Variants of a nanobody designed against a sulfurtransferase

The target was a sulfurtransferase from an amniote, or possibly one domain of it. The binding site consisted of a helix bearing aromatic, aliphatic and acidic side chains, together with nearby loop residues and part of another helix.

Target sequence: MVLPRFLLLPSARWAILGSAEAALWGLKSIKGSCHNFCTAICKDVTYMELKKLLNSKKIMLIDVRETWEILEYGKIPGSVNIPLDEVGEALQMNPKDFKEKYNEVKPSKSDSLVFSCLAGVRSKKALDTALSLGFNSAQNYAGGWKEWATYEFSEKKQGH

The binder was a 120-residue nanobody (VHH) with this starting sequence: EVQLLESGGGEVQPGGSLRLSCAASGFTIGSAAMSWYRQAPGKQREWVSVIKISGSTVYAESVKGRFTISRDNAKNTLYLQMSSLRAEDTAVYYCARYGYRGGDEPDVSWGQGTLVTVKP

Residues are numbered sequentially along each chain, without an antibody numbering scheme. All structures and effects on binding came from computation, and none was measured in the laboratory. Each step altered the parent, meaning the best design up to that point, and was compared with it.

In the starting model, the binder's CDR2 loop met target Leu71 and Glu72 through Lys52 and Ile53. From CDR3, Tyr98 and Tyr100 lay against target Trp68, while Asp104 and Pro106 reached target Arg122.

With Y98G and P106V introduced together in CDR3, the binder's predicted affinity fell. In the parent, Tyr98 had rested on target Trp68, and Pro106 on target Glu66 and Arg122. The variant could not be placed reliably on the target. Losing either the aromatic ring or the rigidity of proline could have been responsible, and this step did not separate them.

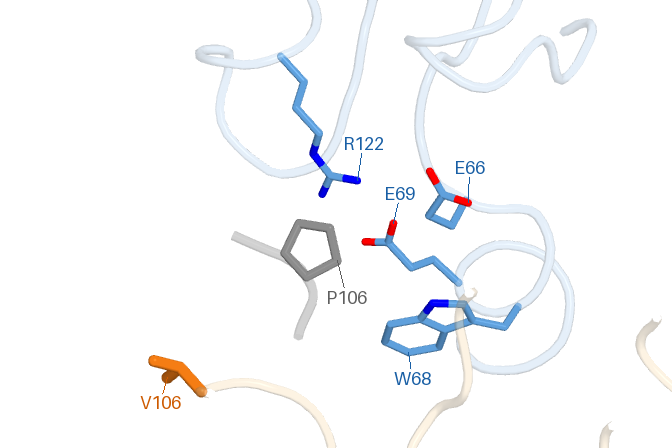
P106V laid onto the parent's pose near target Glu66, Trp68, Glu69 and Arg122, with the old side chain gray, the new one orange and target residues blue. These views use one predicted model apiece and draw its polar contacts as dashes; the text goes by what most predictions agree on, which may be fewer bonds.

Adding D104I to the binder was expected to make binding weaker. Asp104 in CDR3 had formed a salt bridge with target Lys146 and a backbone hydrogen bond to target Arg122. No dependable pose emerged for the variant, but a branched hydrocarbon plausibly suited these positively charged neighbors less well than an acid did.

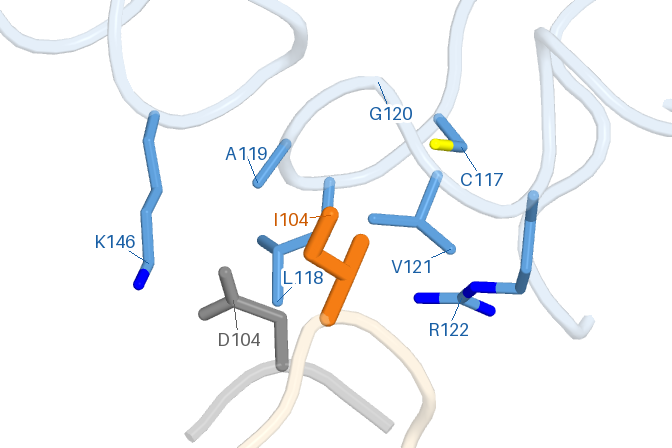
D104I laid onto the parent's pose, with target Leu118, Arg122 and Lys146.

Introduced into the parent, Y100F and D104Y produced a loss in computed binding. The first removed the hydroxyl from Tyr100, which had hydrogen-bonded to target Glu69, and the second removed the charge that had paired with target Lys146. The variant's position was uncertain, and the loss could not be assigned to either change alone.

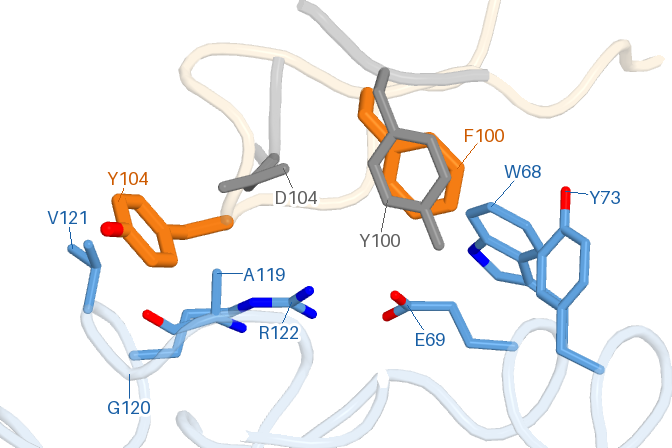
Y100F and D104Y laid onto the parent's pose, with target Trp68, Glu69, Tyr73 and Arg122.

For the modelled complex, Y100F alone was an affinity-reducing change. Binder Tyr100 had lain against target Trp68, Glu69 and Leu118 as well as hydrogen-bonding to Glu69. Phenylalanine kept the ring and lacked only the hydroxyl, yet gave no trustworthy pose. This suggested that the bond to the glutamate helped hold CDR3 in place.

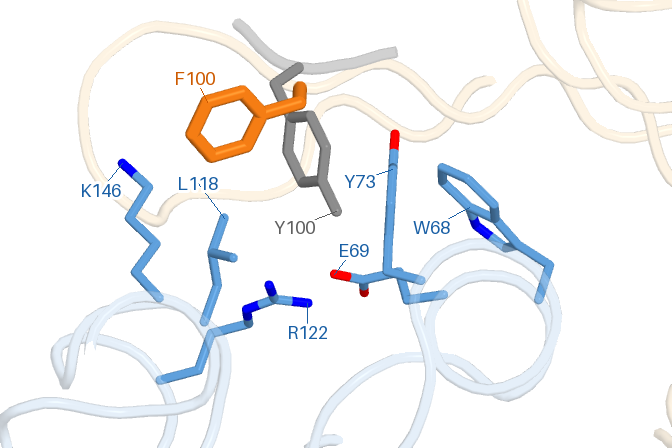
Y100F with target Trp68, Glu69, Tyr73 and Leu118.

The D104L variant's predicted affinity sank below the parent's. Like isoleucine, leucine could not replace the salt bridge from binder Asp104 to target Lys146, and its own contacts remained unclear. Since leucine is close to aspartate in shape, the lost polarity seemed a likelier cause than poor fit.

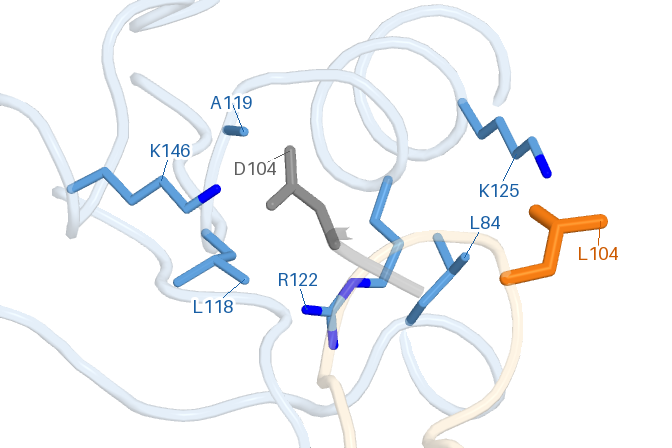
D104L laid onto the parent's pose, with target Leu118, Arg122, Lys125 and Lys146.

Comparing Y98G plus Y100F with the parent gave the advantage in computed binding to the parent. The pair removed the ring of Tyr98 from target Trp68 and the hydroxyl of Tyr100 from target Glu69, leaving no well-defined complex. Y100F had already been unfavorable alone, so the step said little about position 98. The starting design remained the parent.

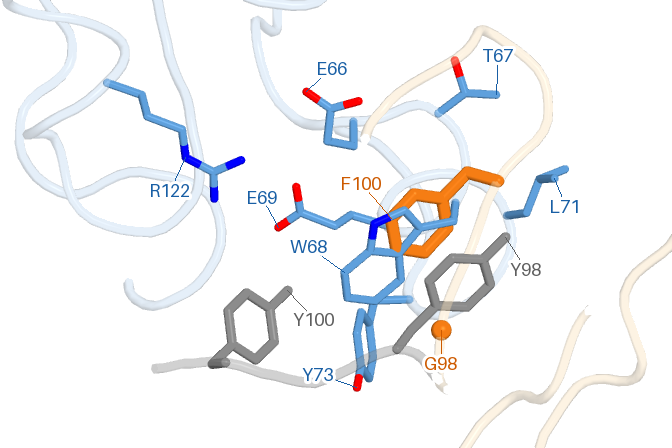
Y98G and Y100F laid onto the parent's pose, with target Trp68, Glu69 and Tyr73.

With I53R introduced in CDR2, the predicted affinity rose. Ile53 had leaned on target Glu72 and made a backbone hydrogen bond to it. Arginine kept both interactions, added a salt bridge to Glu72 and reached target Tyr73. The binder also shifted, and its Lys52 lost a hydrogen bond to the backbone of target Leu71 along with its packing against Glu72. Placing a positive charge beside the glutamate appeared to outweigh those losses. This variant became the parent.

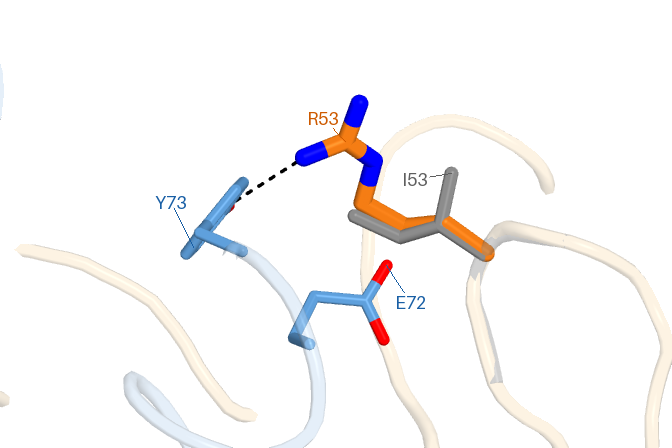
I53R with target Glu72 and Tyr73, the old binder laid onto the new pose.

Adding P106E was expected to make binding much weaker. In the parent, Pro106 of CDR3 had sat against target Glu66, Trp68 and Arg122. The variant had no reliable pose to inspect. Glutamate may have been repelled by Glu66, and removing the proline ring may also have loosened the loop.

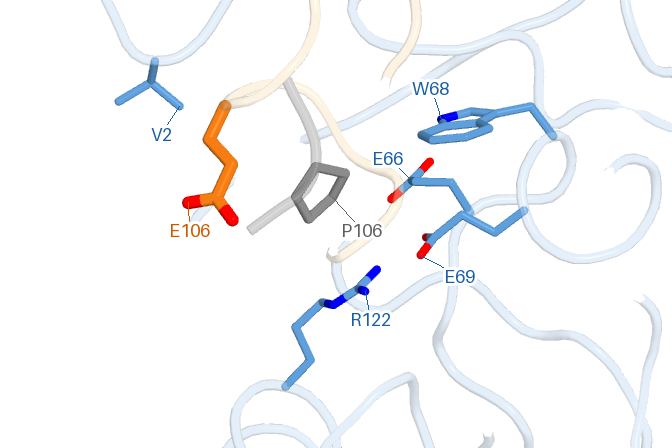
P106E laid onto the parent's pose, with target Glu66, Trp68, Glu69 and Arg122.

Introduced together into the parent's CDR3, Y100L and G103S produced a large loss in predicted binding. Tyr100 had been in contact with target Trp68, Glu69, Tyr73 and Leu118 and hydrogen-bonded to Glu69, whereas Gly103 had only grazed Leu118. Leucine offered neither an aromatic face nor a hydroxyl, which made it the likelier cause, although the changes came together and the variant's placement was unresolved.

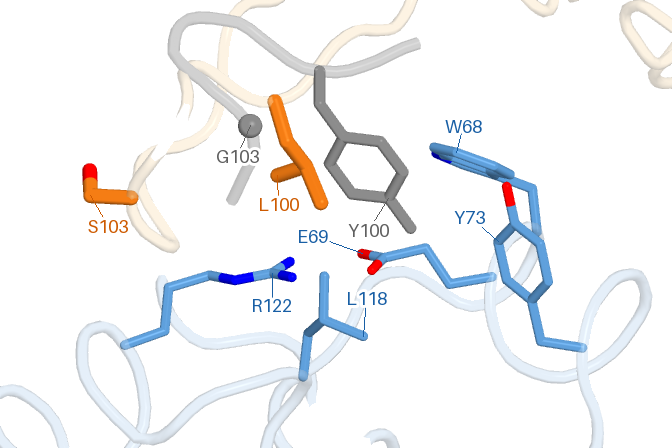
Y100L and G103S with target Trp68, Glu69, Tyr73 and Leu118.

In the modelled complex, V108G was a strongly affinity-reducing change. Val108 in CDR3 had made no consistent contact with the target, and the variant found no clear pose, so contacts did not explain the result. The valine may have supported the shape of the loop in a way that flexible glycine could not.

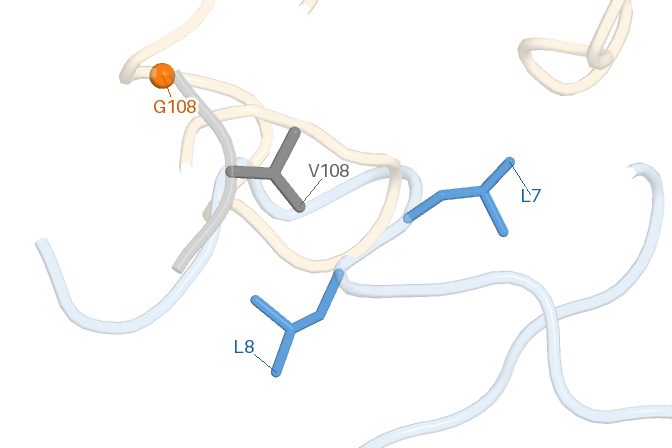
V108G laid onto the parent's pose, with target Leu7 and Leu8.

The G99M variant's computed affinity sank far below the parent's. Gly99, between the binder's Tyr98 and Tyr100, had only brushed target Trp68, and the methionine variant could not be positioned with confidence. So slight a contact did not account for so large a loss.

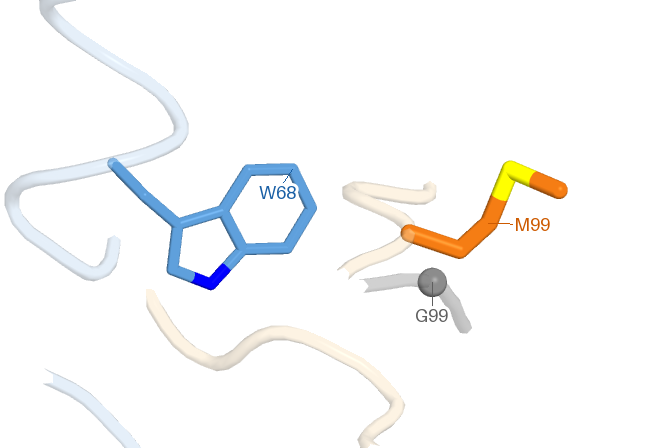
G99M laid onto the parent's pose, with target Trp68.

Setting K52L against the parent gave a large advantage in predicted binding to the variant. Lys52 in CDR2 had been left with only glancing contact with target Leu71 and Glu72. Leucine settled against both, and the binder's pose moved. The likely benefit was a compact nonpolar side chain that could cover Leu71 without the cost of burying a charge. K52L was carried forward alongside I53R.

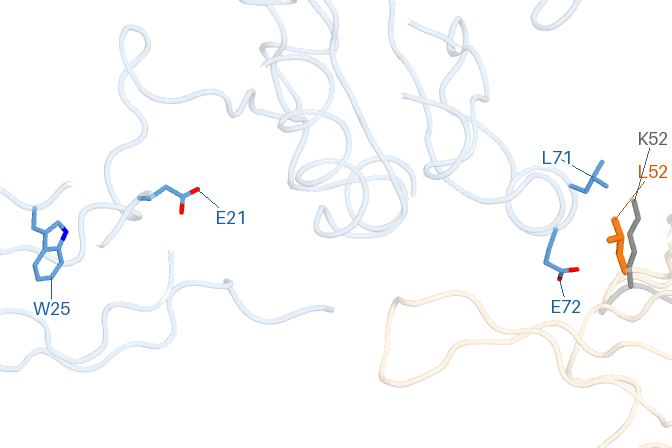
K52L with target Glu21, Trp25, Leu71 and Glu72.

With A33V and D104E introduced, the binder's computed affinity rose. In CDR1, Ala33 had scarcely reached target Glu72, while the larger valine fitted against both Glu72 and Trp68. In CDR3, Glu104 retained the aspartate's contact with target Leu118 and its backbone hydrogen bond to Arg122, gained contact with Ala119, and gave up the salt bridge to Lys146. Fuller packing at either position could have explained the gain, and that salt bridge was apparently dispensable here. Both changes passed into the parent.

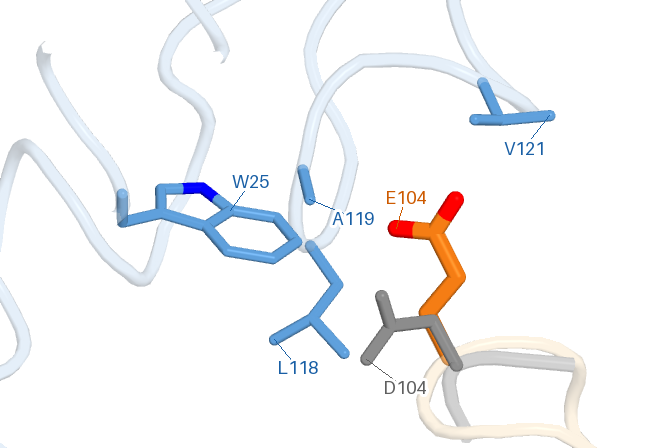
D104E with target Trp25, Leu118, Ala119 and Val121, the old binder laid onto the new pose.

Adding Y98G on its own was predicted to make binding far weaker. Tyr98 had pressed against target Trp68, which glycine hardly touched. The binder shifted, losing the backbone hydrogen bonds from Arg53 to target Glu72 and from Glu104 to target Arg122, as well as the contact of Pro106 with target Glu66. Framework residues engaged instead: Tyr37 hydrogen-bonded to target Glu66, Gln44 bonded to the backbone of target Asp85, and Trp47 met target Thr67. These did not compensate, suggesting that the ring at position 98 set the orientation of the whole interface.

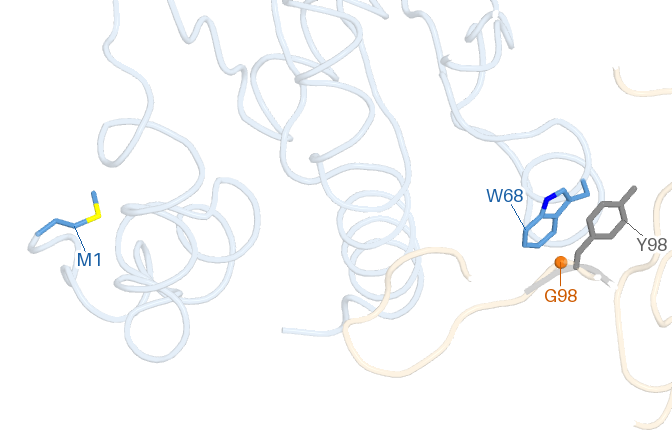
Y98G with target Met1 and Trp68.

The predicted affinity of a variant with R53K and G99Y stayed about level with the parent's. In a shifted pose, Lys53 kept the packing and backbone hydrogen bond at target Glu72 but exchanged the salt bridge for a hydrogen bond to target Tyr73. Tyr99, like glycine, only skimmed target Trp68. Tolerance of so large a residue argued against bulk alone as the explanation for G99M, although the parents differed. Neither change was kept.

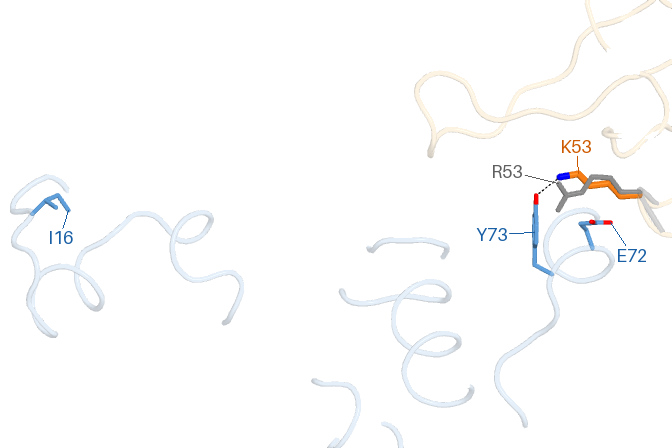
R53K in the double variant, with target Ile16, Glu72 and Tyr73.

R53K alone against the parent was roughly a tie in computed binding. Lysine again held target Glu72 through packing and the backbone hydrogen bond, and bonded to target Tyr73 in place of the salt bridge. The two polar interactions seemed to be of similar value, and the result implied that G99Y had contributed little in the previous step. The parent retained Arg53.

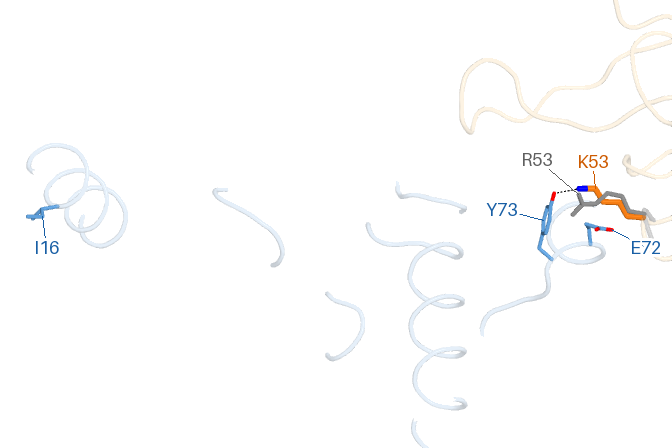
R53K alone, with target Ile16, Glu72 and Tyr73.

With Y100N introduced, the predicted affinity fell sharply. Asparagine still touched target Trp68 and hydrogen-bonded to Glu69, and it added a bond to Tyr73, but it lacked the tyrosine's packing against Glu69 and Leu118. Read alongside Y100F, this suggested that binder position 100 needed both the broad ring and its polar tip.

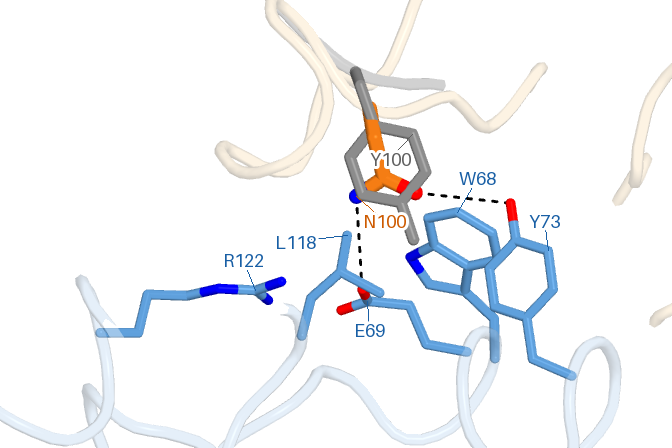
Y100N with target Trp68, Glu69, Tyr73 and Leu118.

Adding G103S was expected to make binding little different. Gly103 in CDR3 had made only marginal contact with target Leu118, and serine was similarly peripheral to Leu118 and Lys146. This pointed to Y100L as the main cause of the earlier paired loss, though that step had used another parent. The serine was not carried forward.

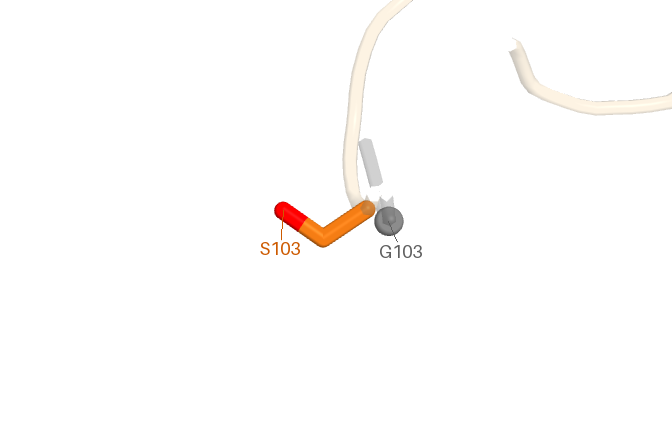
G103S, with no target residue close enough to be drawn.

The best design of the series carried A33V, K52L, I53R and D104E. It ranked far above the starting design in predicted binding, and its interface was modelled with confidence.

Final sequence: EVQLLESGGGEVQPGGSLRLSCAASGFTIGSAVMSWYRQAPGKQREWVSVILRSGSTVYAESVKGRFTISRDNAKNTLYLQMSSLRAEDTAVYYCARYGYRGGEEPDVSWGQGTLVTVKP

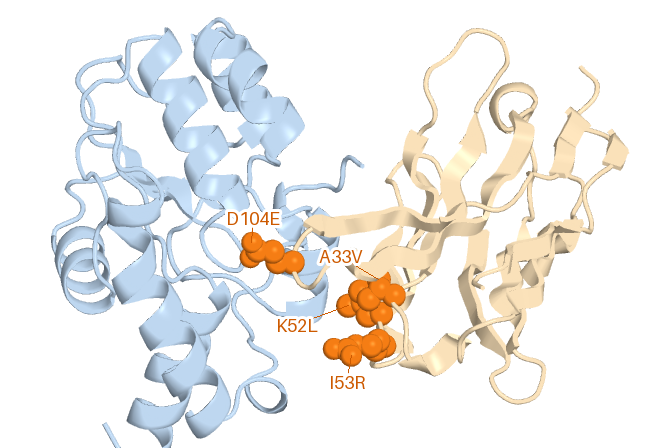
The whole final complex, with the target pale blue, the binder pale orange and the side chains that differ from the start as orange spheres.

Overall, the predictions favored a binder that covered the target helix from Trp68 to Glu72 and extended CDR3 toward target Leu118 and Arg122. Binder Tyr98 supplied an aromatic ring against target Trp68, and Tyr100 supplied both a ring and a hydrogen bond to target Glu69. In CDR2, the preference was for nonpolar leucine at position 52, beside target Leu71, and a long basic side chain at 53, beside target Glu72, where arginine and lysine served about equally. Binder position 104 fared best with an acidic residue, and glutamate there was favored jointly with valine at 33. Proline at 106, against target Glu66 and Arg122, was also worth keeping.

The predictions disfavored trimming either tyrosine, placing a hydrophobic residue at 104, or putting glutamate at 106. They also went against methionine at 99 and glycine at 108, so a binder position with little target contact was not necessarily free to vary.